Interviewer: The target is a bacterial MITD1 C-terminal phospholipase D-like domain-containing protein.

Its sequence is: MSFDDLFGKYLSWVRTITVTDPYIRLFHQIRNFMELLETILRFRTSGEEIHVHLVTCAEEGKPMQQLDQLTRIQESAQELGVYVTWTFDNSGSLHARHIVTDTGWKISLDRGLDIFLPYPMNDAFSFANKMQQFRRCRAFEVTYIRLQKQGCQALYED

The starting minibinder is: QGPEVLYEEVLENNPKILIVRAIVQDEDGRRYLVIVLRLKEPGIDNDSPIRFADIDFPTDEELQ

Modelled complex:
């Protein structure tokens, strides 16, 4: 199981992606977001720019560390034509965890991006560091939603 | 009044995974394709027959 398996098919021809997850705050959560960006890069169907907007909540304990890590991701992704921005929701009512594409997909995630159990992220000799399919994952649910235009497969509506 | 399920098909249901494909209509009459994937228990899926490439919109044939 990997983000490639879960999301790759739904990233074809995408230019704008909005990721909403209240819990992109701690290092491992921000690494989860980085790994989603890696999947986006692998399934990119053209050399055109991709815009990724993150809606999350600010980390109360270490807000400068969160900001520094997101900024490092933004700078690294920019070199590859992926433009990362974010909004911190301060309302206290953000509960949504989903990915929305400009190609019409909404992907709801019951656990957000926190699907995998802890693994040795700093171990250079760990296959789990490099390959998500070798990580244990939690039980989770993903819901993929797309608006049908007047019966969706309009080809069926003679 | 709430959303109505117009069509539902179980694509996979085993002890580890549930995959359902449905067409749902909202209060305004808009229709949505909905695919639910549930991993029922934690684990590593090395033996997985999970074929996410087969999880897509119903074909014309499947809807007839």
């Amino acid at each position: 199981m990997s983000f490639d398996d879960l999301f790759g098919k739904y990233l074809s021809w995408v230019r704008t992606i909005t990721v909403t997850d209240p819990y992109i705050r701690l290092f491992h959560q921000i690494r989860n977001f980085m790994e989603l960006l890696e999947t986006i890069l692998r399934f990119r169907t053209s050399g055109e720019e991709i815009h990724v907007h993150l809606v999350t909540c600010a980390e109360e304990g270490k807000p400068m560390q969160q900001l520094d890590q997101l900024t490092r991701i933004q700078e690294s992704a920019q070199e590859l034509g992926v433009y990362v921005t974010w909004t911190f929701d301060n309302s206290g009512s953000l509960h949504a965890r989903h990915i929305v594409t400009d190609t019409g997909w909404k992907i709801s995630l019951d656990r957000g991006l926190d699907i995998f159990l802890p693994y040795p992220m700093n171990d250079a000799f760990s296959f789990a560091n490099k390959m998500q399919q070798f990580r244990r994952c939690r039980a989770f649910e993903v819901t993929y939603i797309r608006l049908q235009k007047q019966g969706c497969q309009a080809l069926y509506e003679d | 009044q709430g959303p109505e399920v117009l069509y539902e098909e179980v694509l996979e249901n085993n002890p580890k995974i549930l995959i359902v494909r449905a067409i749902v209509q909202d209060e305004d009459g808009r229709r949505y394709l909905v695919i639910v994937l549930r991993l029922k228990e934690p684990g590593i899926d090395n033996d997985s027959p999970i074929r996410f490439a087969d999880i897509d919109f119903p074909t014309d044939e499947e809807l007839q």

All structures and outcomes here are computed predictions, not measurements.

In the binder's third strand, Tyr32 rests against target Ile145 and Leu147, and Leu33 shares a backbone hydrogen bond with target Arg146. Is binding lost with Y32F+L33E?

Designer: No, predicted binding is gained, and this becomes the baseline. The binder shifts: Phe32 keeps target Ile145, Glu33 meets target Leu155, and binder Leu37 trades target Phe140 for Leu6. The new seating may explain the gain, but neither mutation can be credited alone.

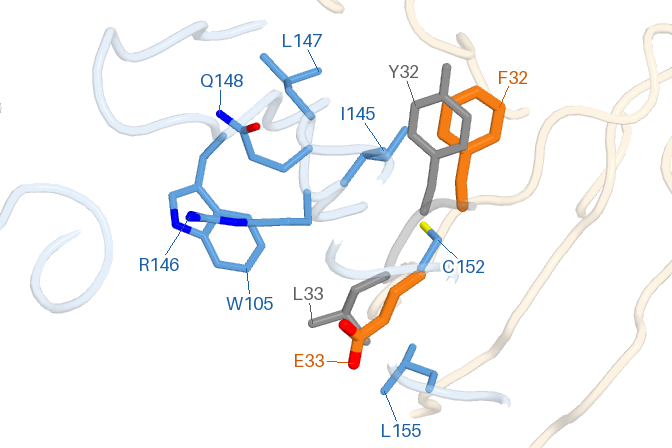
Y32F+L33E, with old side chains gray, new ones orange, and target residues, including Ile145, Arg146 and Leu155, blue. In every panel, a dashed line is a polar contact in that particular model; the text follows the consensus of the predictions, so the two can differ.

Interviewer: Along that strand, Val34 touches target Ile145, while Leu39 touches target Met1, Cys137 and Phe140, pairing backbones with Phe140. Would V34T+L39A leave binding unaffected?

Designer: No, predicted binding drops sharply, and the binder cannot be placed reliably. Losing hydrophobic surface at two interface positions is a plausible cause.

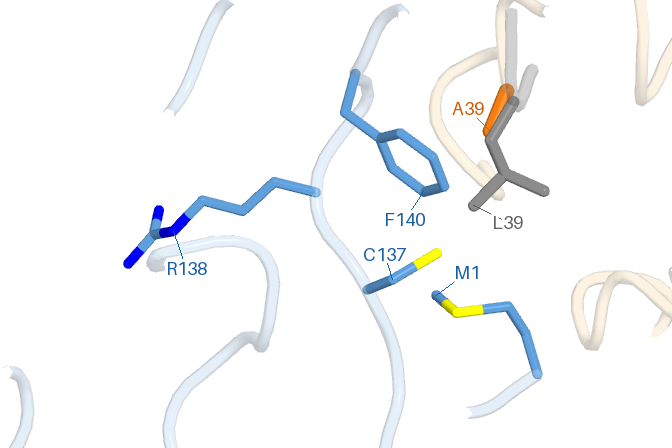
L39A beside target Met1, Cys137 and Phe140.

Interviewer: Binder Glu33 touches target Leu155, and binder loop residue Asp60 has no lasting contact. Should E33L+D60E be considered a downgrade?

Designer: Yes, a predicted downgrade. The binder shifts again, and Leu33 regains its backbone bond to target Arg146, but contacts with target Leu6, Cys137 and Thr143 go. Glutamate at 33 may favor the better seating, though D60E could contribute to the loss.

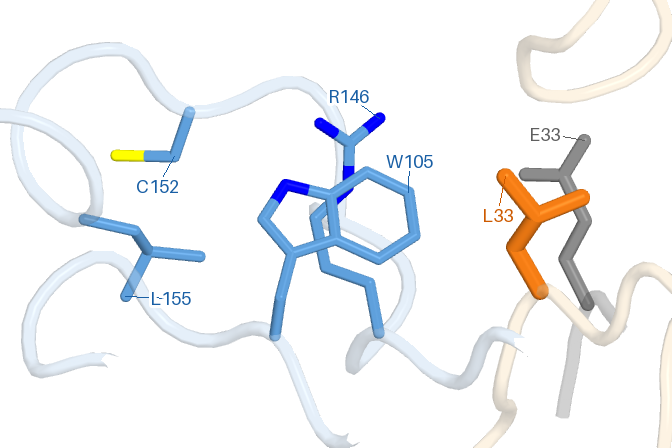
E33L near target Trp105, Arg146 and Leu155.

Interviewer: Binder Leu39 sits among target Met1, Cys137 and Phe140. Does L39K strengthen binding?

Designer: Yes, it strengthens predicted binding and joins the baseline. Lys39 keeps the backbone bond and contact with target Phe140, letting go of the other two. Farther away, binder Arg31 recovers a backbone bond to target Gln148. Lysine's long hydrocarbon stem may cover Phe140 while its charged tip tolerates water better than leucine does.

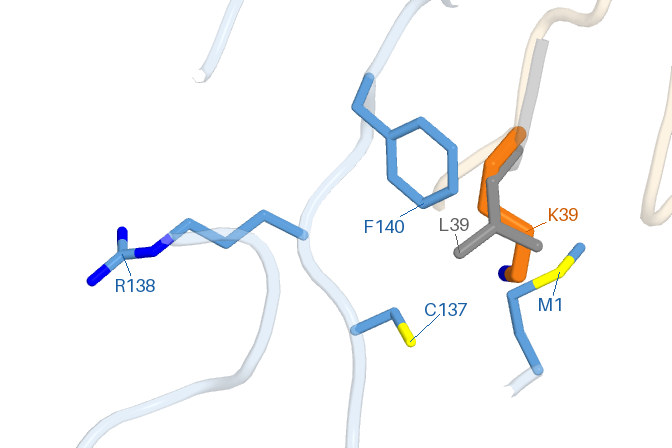
L39K beside target Met1, Cys137 and Phe140.

Interviewer: Binder Arg31 touches target Gln148 and bonds to its backbone. Binder Glu62 touches target Val100 and forms a salt bridge with target Lys106. Is binding lost with R31I+E62Q?

Designer: No, it's predicted to be preserved, and the baseline stays. Ile31 keeps the backbone bond, and Gln62 hydrogen-bonds to Lys106, so a neutral polar partner may suffice there.

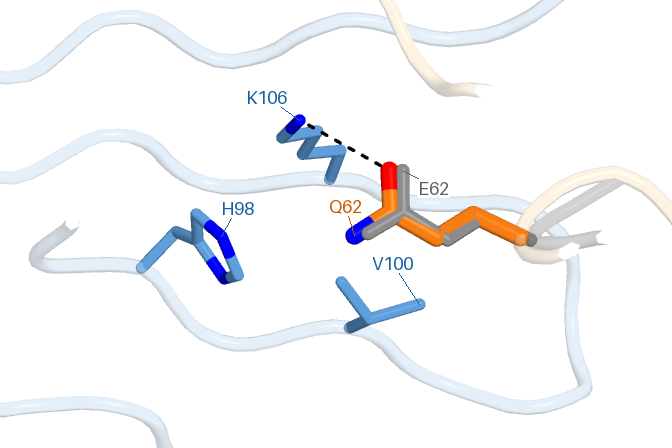
E62Q with target His98, Val100 and Lys106.

Interviewer: Gln25, in the binder's second strand, makes no consistent target contact. Is it true that Q25L would leave binding unaffected?

Designer: Yes, essentially unaffected in the prediction. Leucine finds no partner either, which probably explains it.

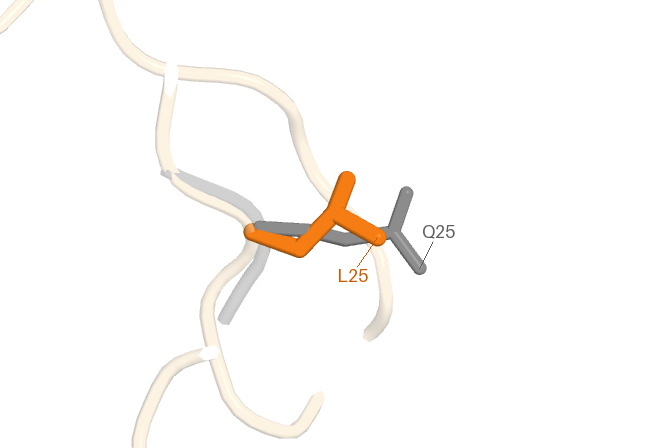
Q25L, with no target residue close enough to draw.

Interviewer: Binder Arg38 forms a salt bridge with target Glu141, and binder Lys39 lies against target Phe140. Is R38F+K39V a downgrade from the baseline?

Designer: Yes, a large predicted downgrade. Phe38 touches target Ala139, Phe140 and Glu141 but cannot form the bridge. Val39 keeps its backbone bond, while binder Arg31 loses its own to target Gln148. Leaving Glu141 without its charged partner may be costly, but so may shortening residue 39.

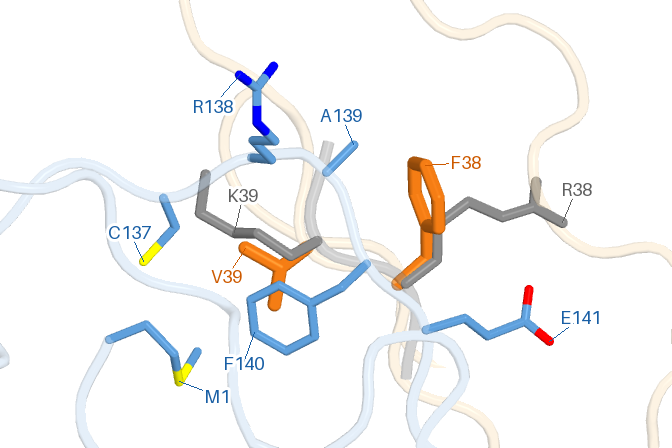
R38F+K39V near target Ala139, Phe140 and Glu141.

Interviewer: Binder loop residue Glu41 hydrogen-bonds to the backbone of target Ala139, and binder Glu62 pairs with target Lys106. Does E41A+E62Q strengthen binding?

Designer: No, predicted binding stays about the same. Ala41 loses the bond but still touches Ala139, and Gln62 again hydrogen-bonds to Lys106. Neither negative charge appears essential.

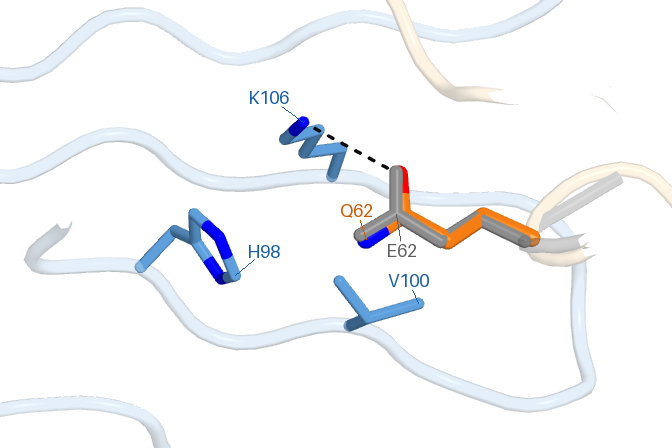
E62Q beside target His98, Val100 and Lys106.

Interviewer: Binder Ile17 only grazes target Met1, and binder Arg31 pairs with target Gln148. Is binding lost with I17R+R31I?

Designer: No, modelled binding is preserved. Arg17 remains peripheral, and Ile31 extends its backbone bonding to target Lys149, which seems to add little.

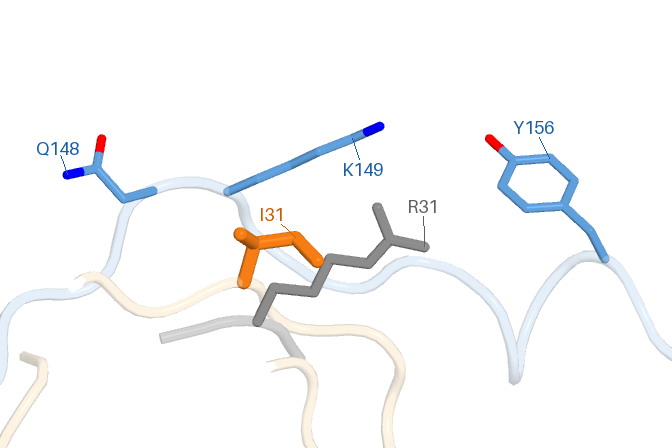
R31I with target Gln148, Lys149 and Tyr156.

Interviewer: Binder Arg30 just brushes target Leu147. Would R30E leave binding unaffected?

Designer: Yes, the prediction is essentially unchanged. Glu30 settles against Leu147, an uncharged neighbor that presumably has little preference between the two charges.

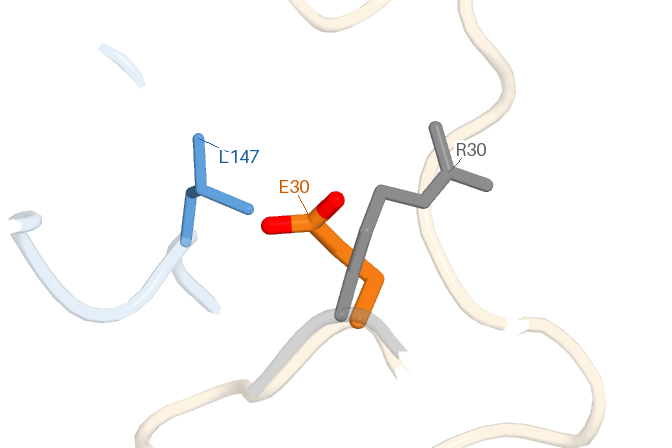
R30E next to target Leu147.

Interviewer: Asp47 lies in a binder loop without a stable target contact. Should D47T count as a downgrade?

Designer: Yes, it's a predicted downgrade. Thr47 has no stable contact either, so local contacts don't explain it. Elsewhere, some contacts form, while binder Ile23 loses its contact and Arg31 its backbone bond with target Gln148. Aspartate might help shape the loop, but that is conjecture.

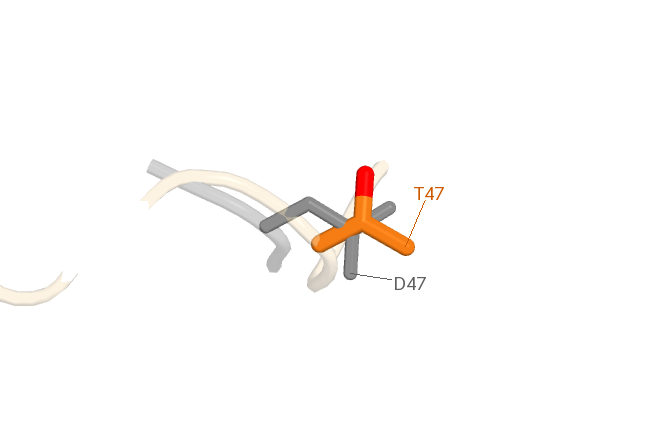
D47T, with no target residue within drawing range.

Interviewer: Binder Arg31 both leans on target Gln148 and bonds to its backbone. Does R31A strengthen binding?

Designer: No, computed binding stays about the same. Alanine gives up the packing but keeps the bond, suggesting that the long side chain is dispensable.

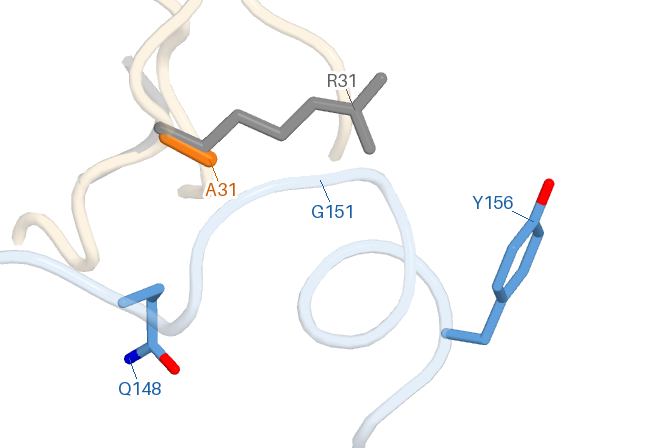
R31A near target Gln148, Gly151 and Tyr156.

Interviewer: Binder loop residue Ile55 touches target Ile145, and binder Arg31 meets target Gln148. Is binding lost with R31I+I55V?

Designer: No, it's expected to hold. Val55 touches target Thr143 and Ile145, and Ile31 adds target Lys149. A smaller branched hydrophobic residue appears adequate at 55.

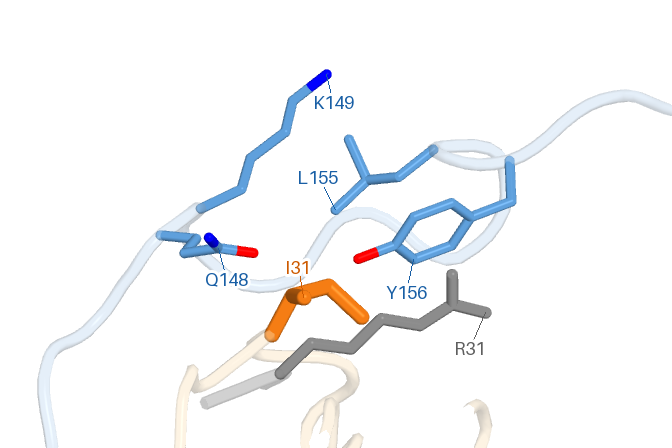
R31I among target Gln148, Lys149, Leu155 and Tyr156.

Interviewer: Binder Arg30 skims target Leu147, and binder Glu41 bonds to target Ala139. Is it true that R30Q+E41K would leave binding unaffected?

Designer: Yes, essentially unaffected, as modelled. Gln30 rests on Leu147, while Lys41 hardly reaches Ala139. The hydrogen bond from 41 again looks optional.

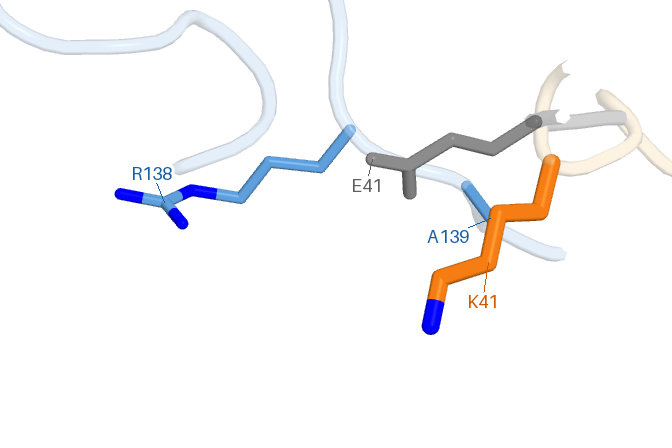
E41K beside target Arg138 and Ala139.

Interviewer: Binder loop residue Lys16 has no regular partner on the target. Would K16E be a downgrade?

Designer: No, essentially a lateral move in the prediction. Glu16 has no partner either, so the reversed charge is probably too remote to matter.

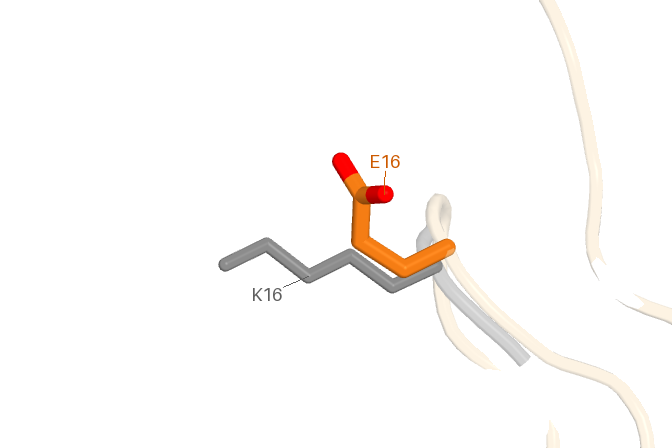
K16E, with no target residue near enough to show.

Interviewer: In the binder's second strand, Arg21 has no lasting contact and Ile23 touches target Gln148. Does R21E+I23E strengthen binding?

Designer: No, predicted binding is about level. Glu21 stays free of the target, and Glu23 still touches Gln148, a polar residue that seems to accept either neighbor.

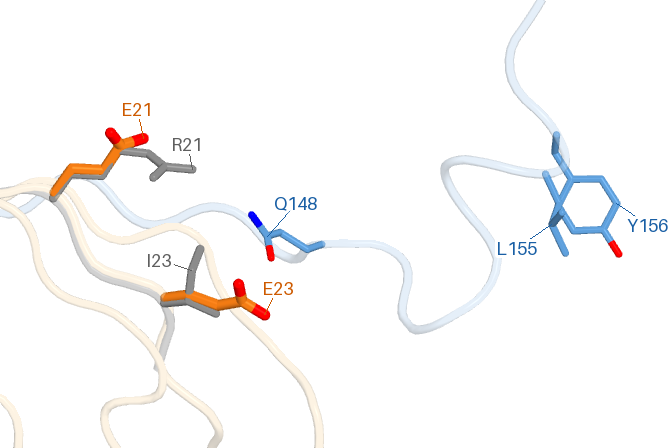
R21E+I23E with target Gln148, Leu155 and Tyr156.

Interviewer: Returning to binder Arg31 and its pairing with target Gln148, is binding lost with R31I alone?

Designer: No, it's preserved in the prediction. Ile31 bonds to the backbones of target Gln148 and Lys149, while binder Ile23 slips off Gln148. These changes may cancel, or simply matter little.

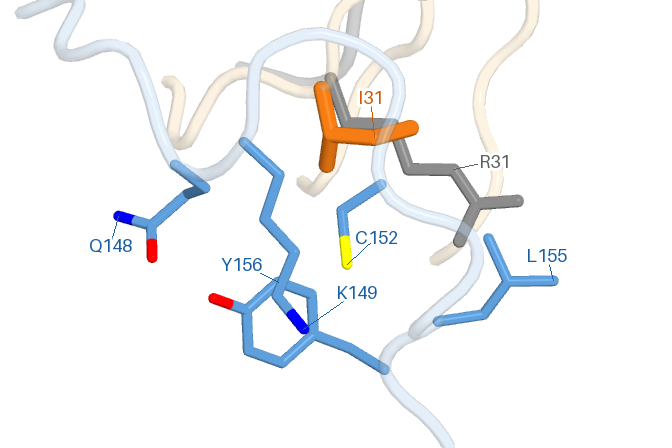
R31I near target Gln148, Lys149 and Cys152.

Interviewer: Binder Arg21 lacks a steady target partner, while binder Glu41 hydrogen-bonds to target Ala139. Would R21V+E41A leave binding unaffected?

Designer: Yes, computed binding is essentially unaffected. Val21 gains no contact, and Ala41 touches Ala139 without the bond. Both positions appear permissive.

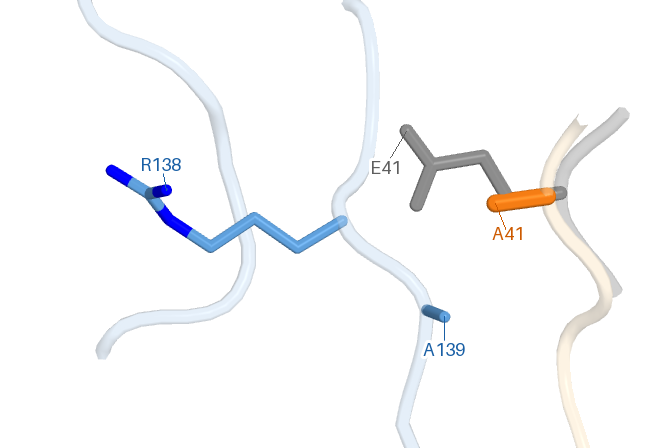
E41A beside target Arg138 and Ala139.

Interviewer: Tyr7, in the binder's first strand, has no persistent contact, and binder Arg31 lies against target Gln148. Should Y7S+R31I be considered a downgrade?

Designer: No, a predicted lateral move. Ser7 stays out of the interface, and Ile31 bonds to target Gln148 and Lys149 through its backbone, which probably explains why the side chain can vary.

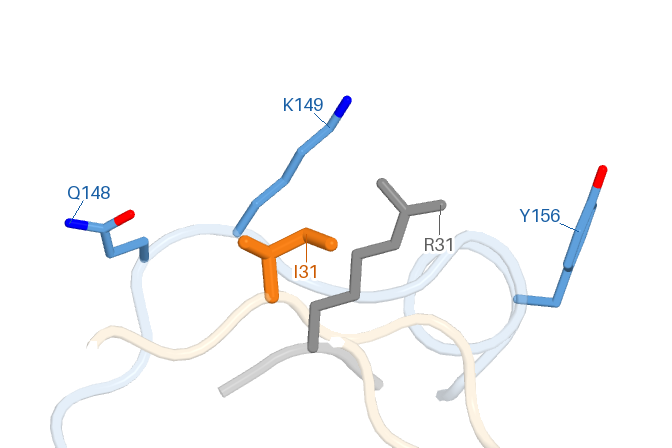
R31I beside target Gln148, Lys149 and Tyr156.

Interviewer: Which design comes out best overall?

Designer: The baseline carrying Y32F+L33E+L39K. Its predicted binding is far better than the starting design's, and its interface is modelled with confidence.

Its sequence is: QGPEVLYEEVLENNPKILIVRAIVQDEDGRRFEVIVLRKKEPGIDNDSPIRFADIDFPTDEELQ

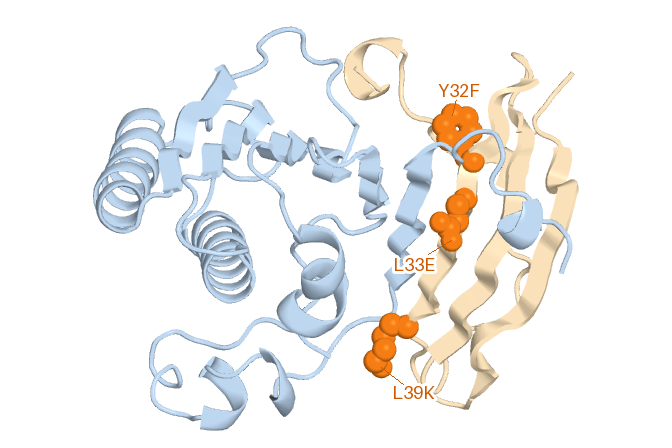
The final complex, with the target pale blue, the binder pale orange, and the Y32F+L33E+L39K side chains as orange spheres.

Interviewer: What does this target want from a binder?

Designer: The predictions favor a strand laid alongside the target's own, with binder positions 31, 33, 35, 37 and 39 making backbone bonds to target Gln148, Arg146, Tyr144, Val142 and Phe140, respectively. Hydrophobic side chains accompany that pairing: binder Phe32 on target Ile145 and Leu147, Ile35 on target Tyr144, and Leu37 on target Leu6, although no variant probes 35 or 37.

Among charged residues, lysine is favored over leucine at binder position 39, the only gain traced to a single mutation. Binder Glu33 and Arg38 form salt bridges with target Arg146 and Glu141 in the final model and look worth keeping, though that evidence comes from paired mutations. Binder positions 30, 31 and 41 accept varied side chains, and 62 takes glutamate or glutamine, but none of those swaps improves the prediction.

The predictions argue against pairing a polar residue at binder position 34 with a tiny one at 39, against replacing Arg38 and Lys39 together with hydrophobic residues, and probably against restoring leucine at 33. They also disfavor D47T, so a residue with no steady target contact is not automatically safe to change.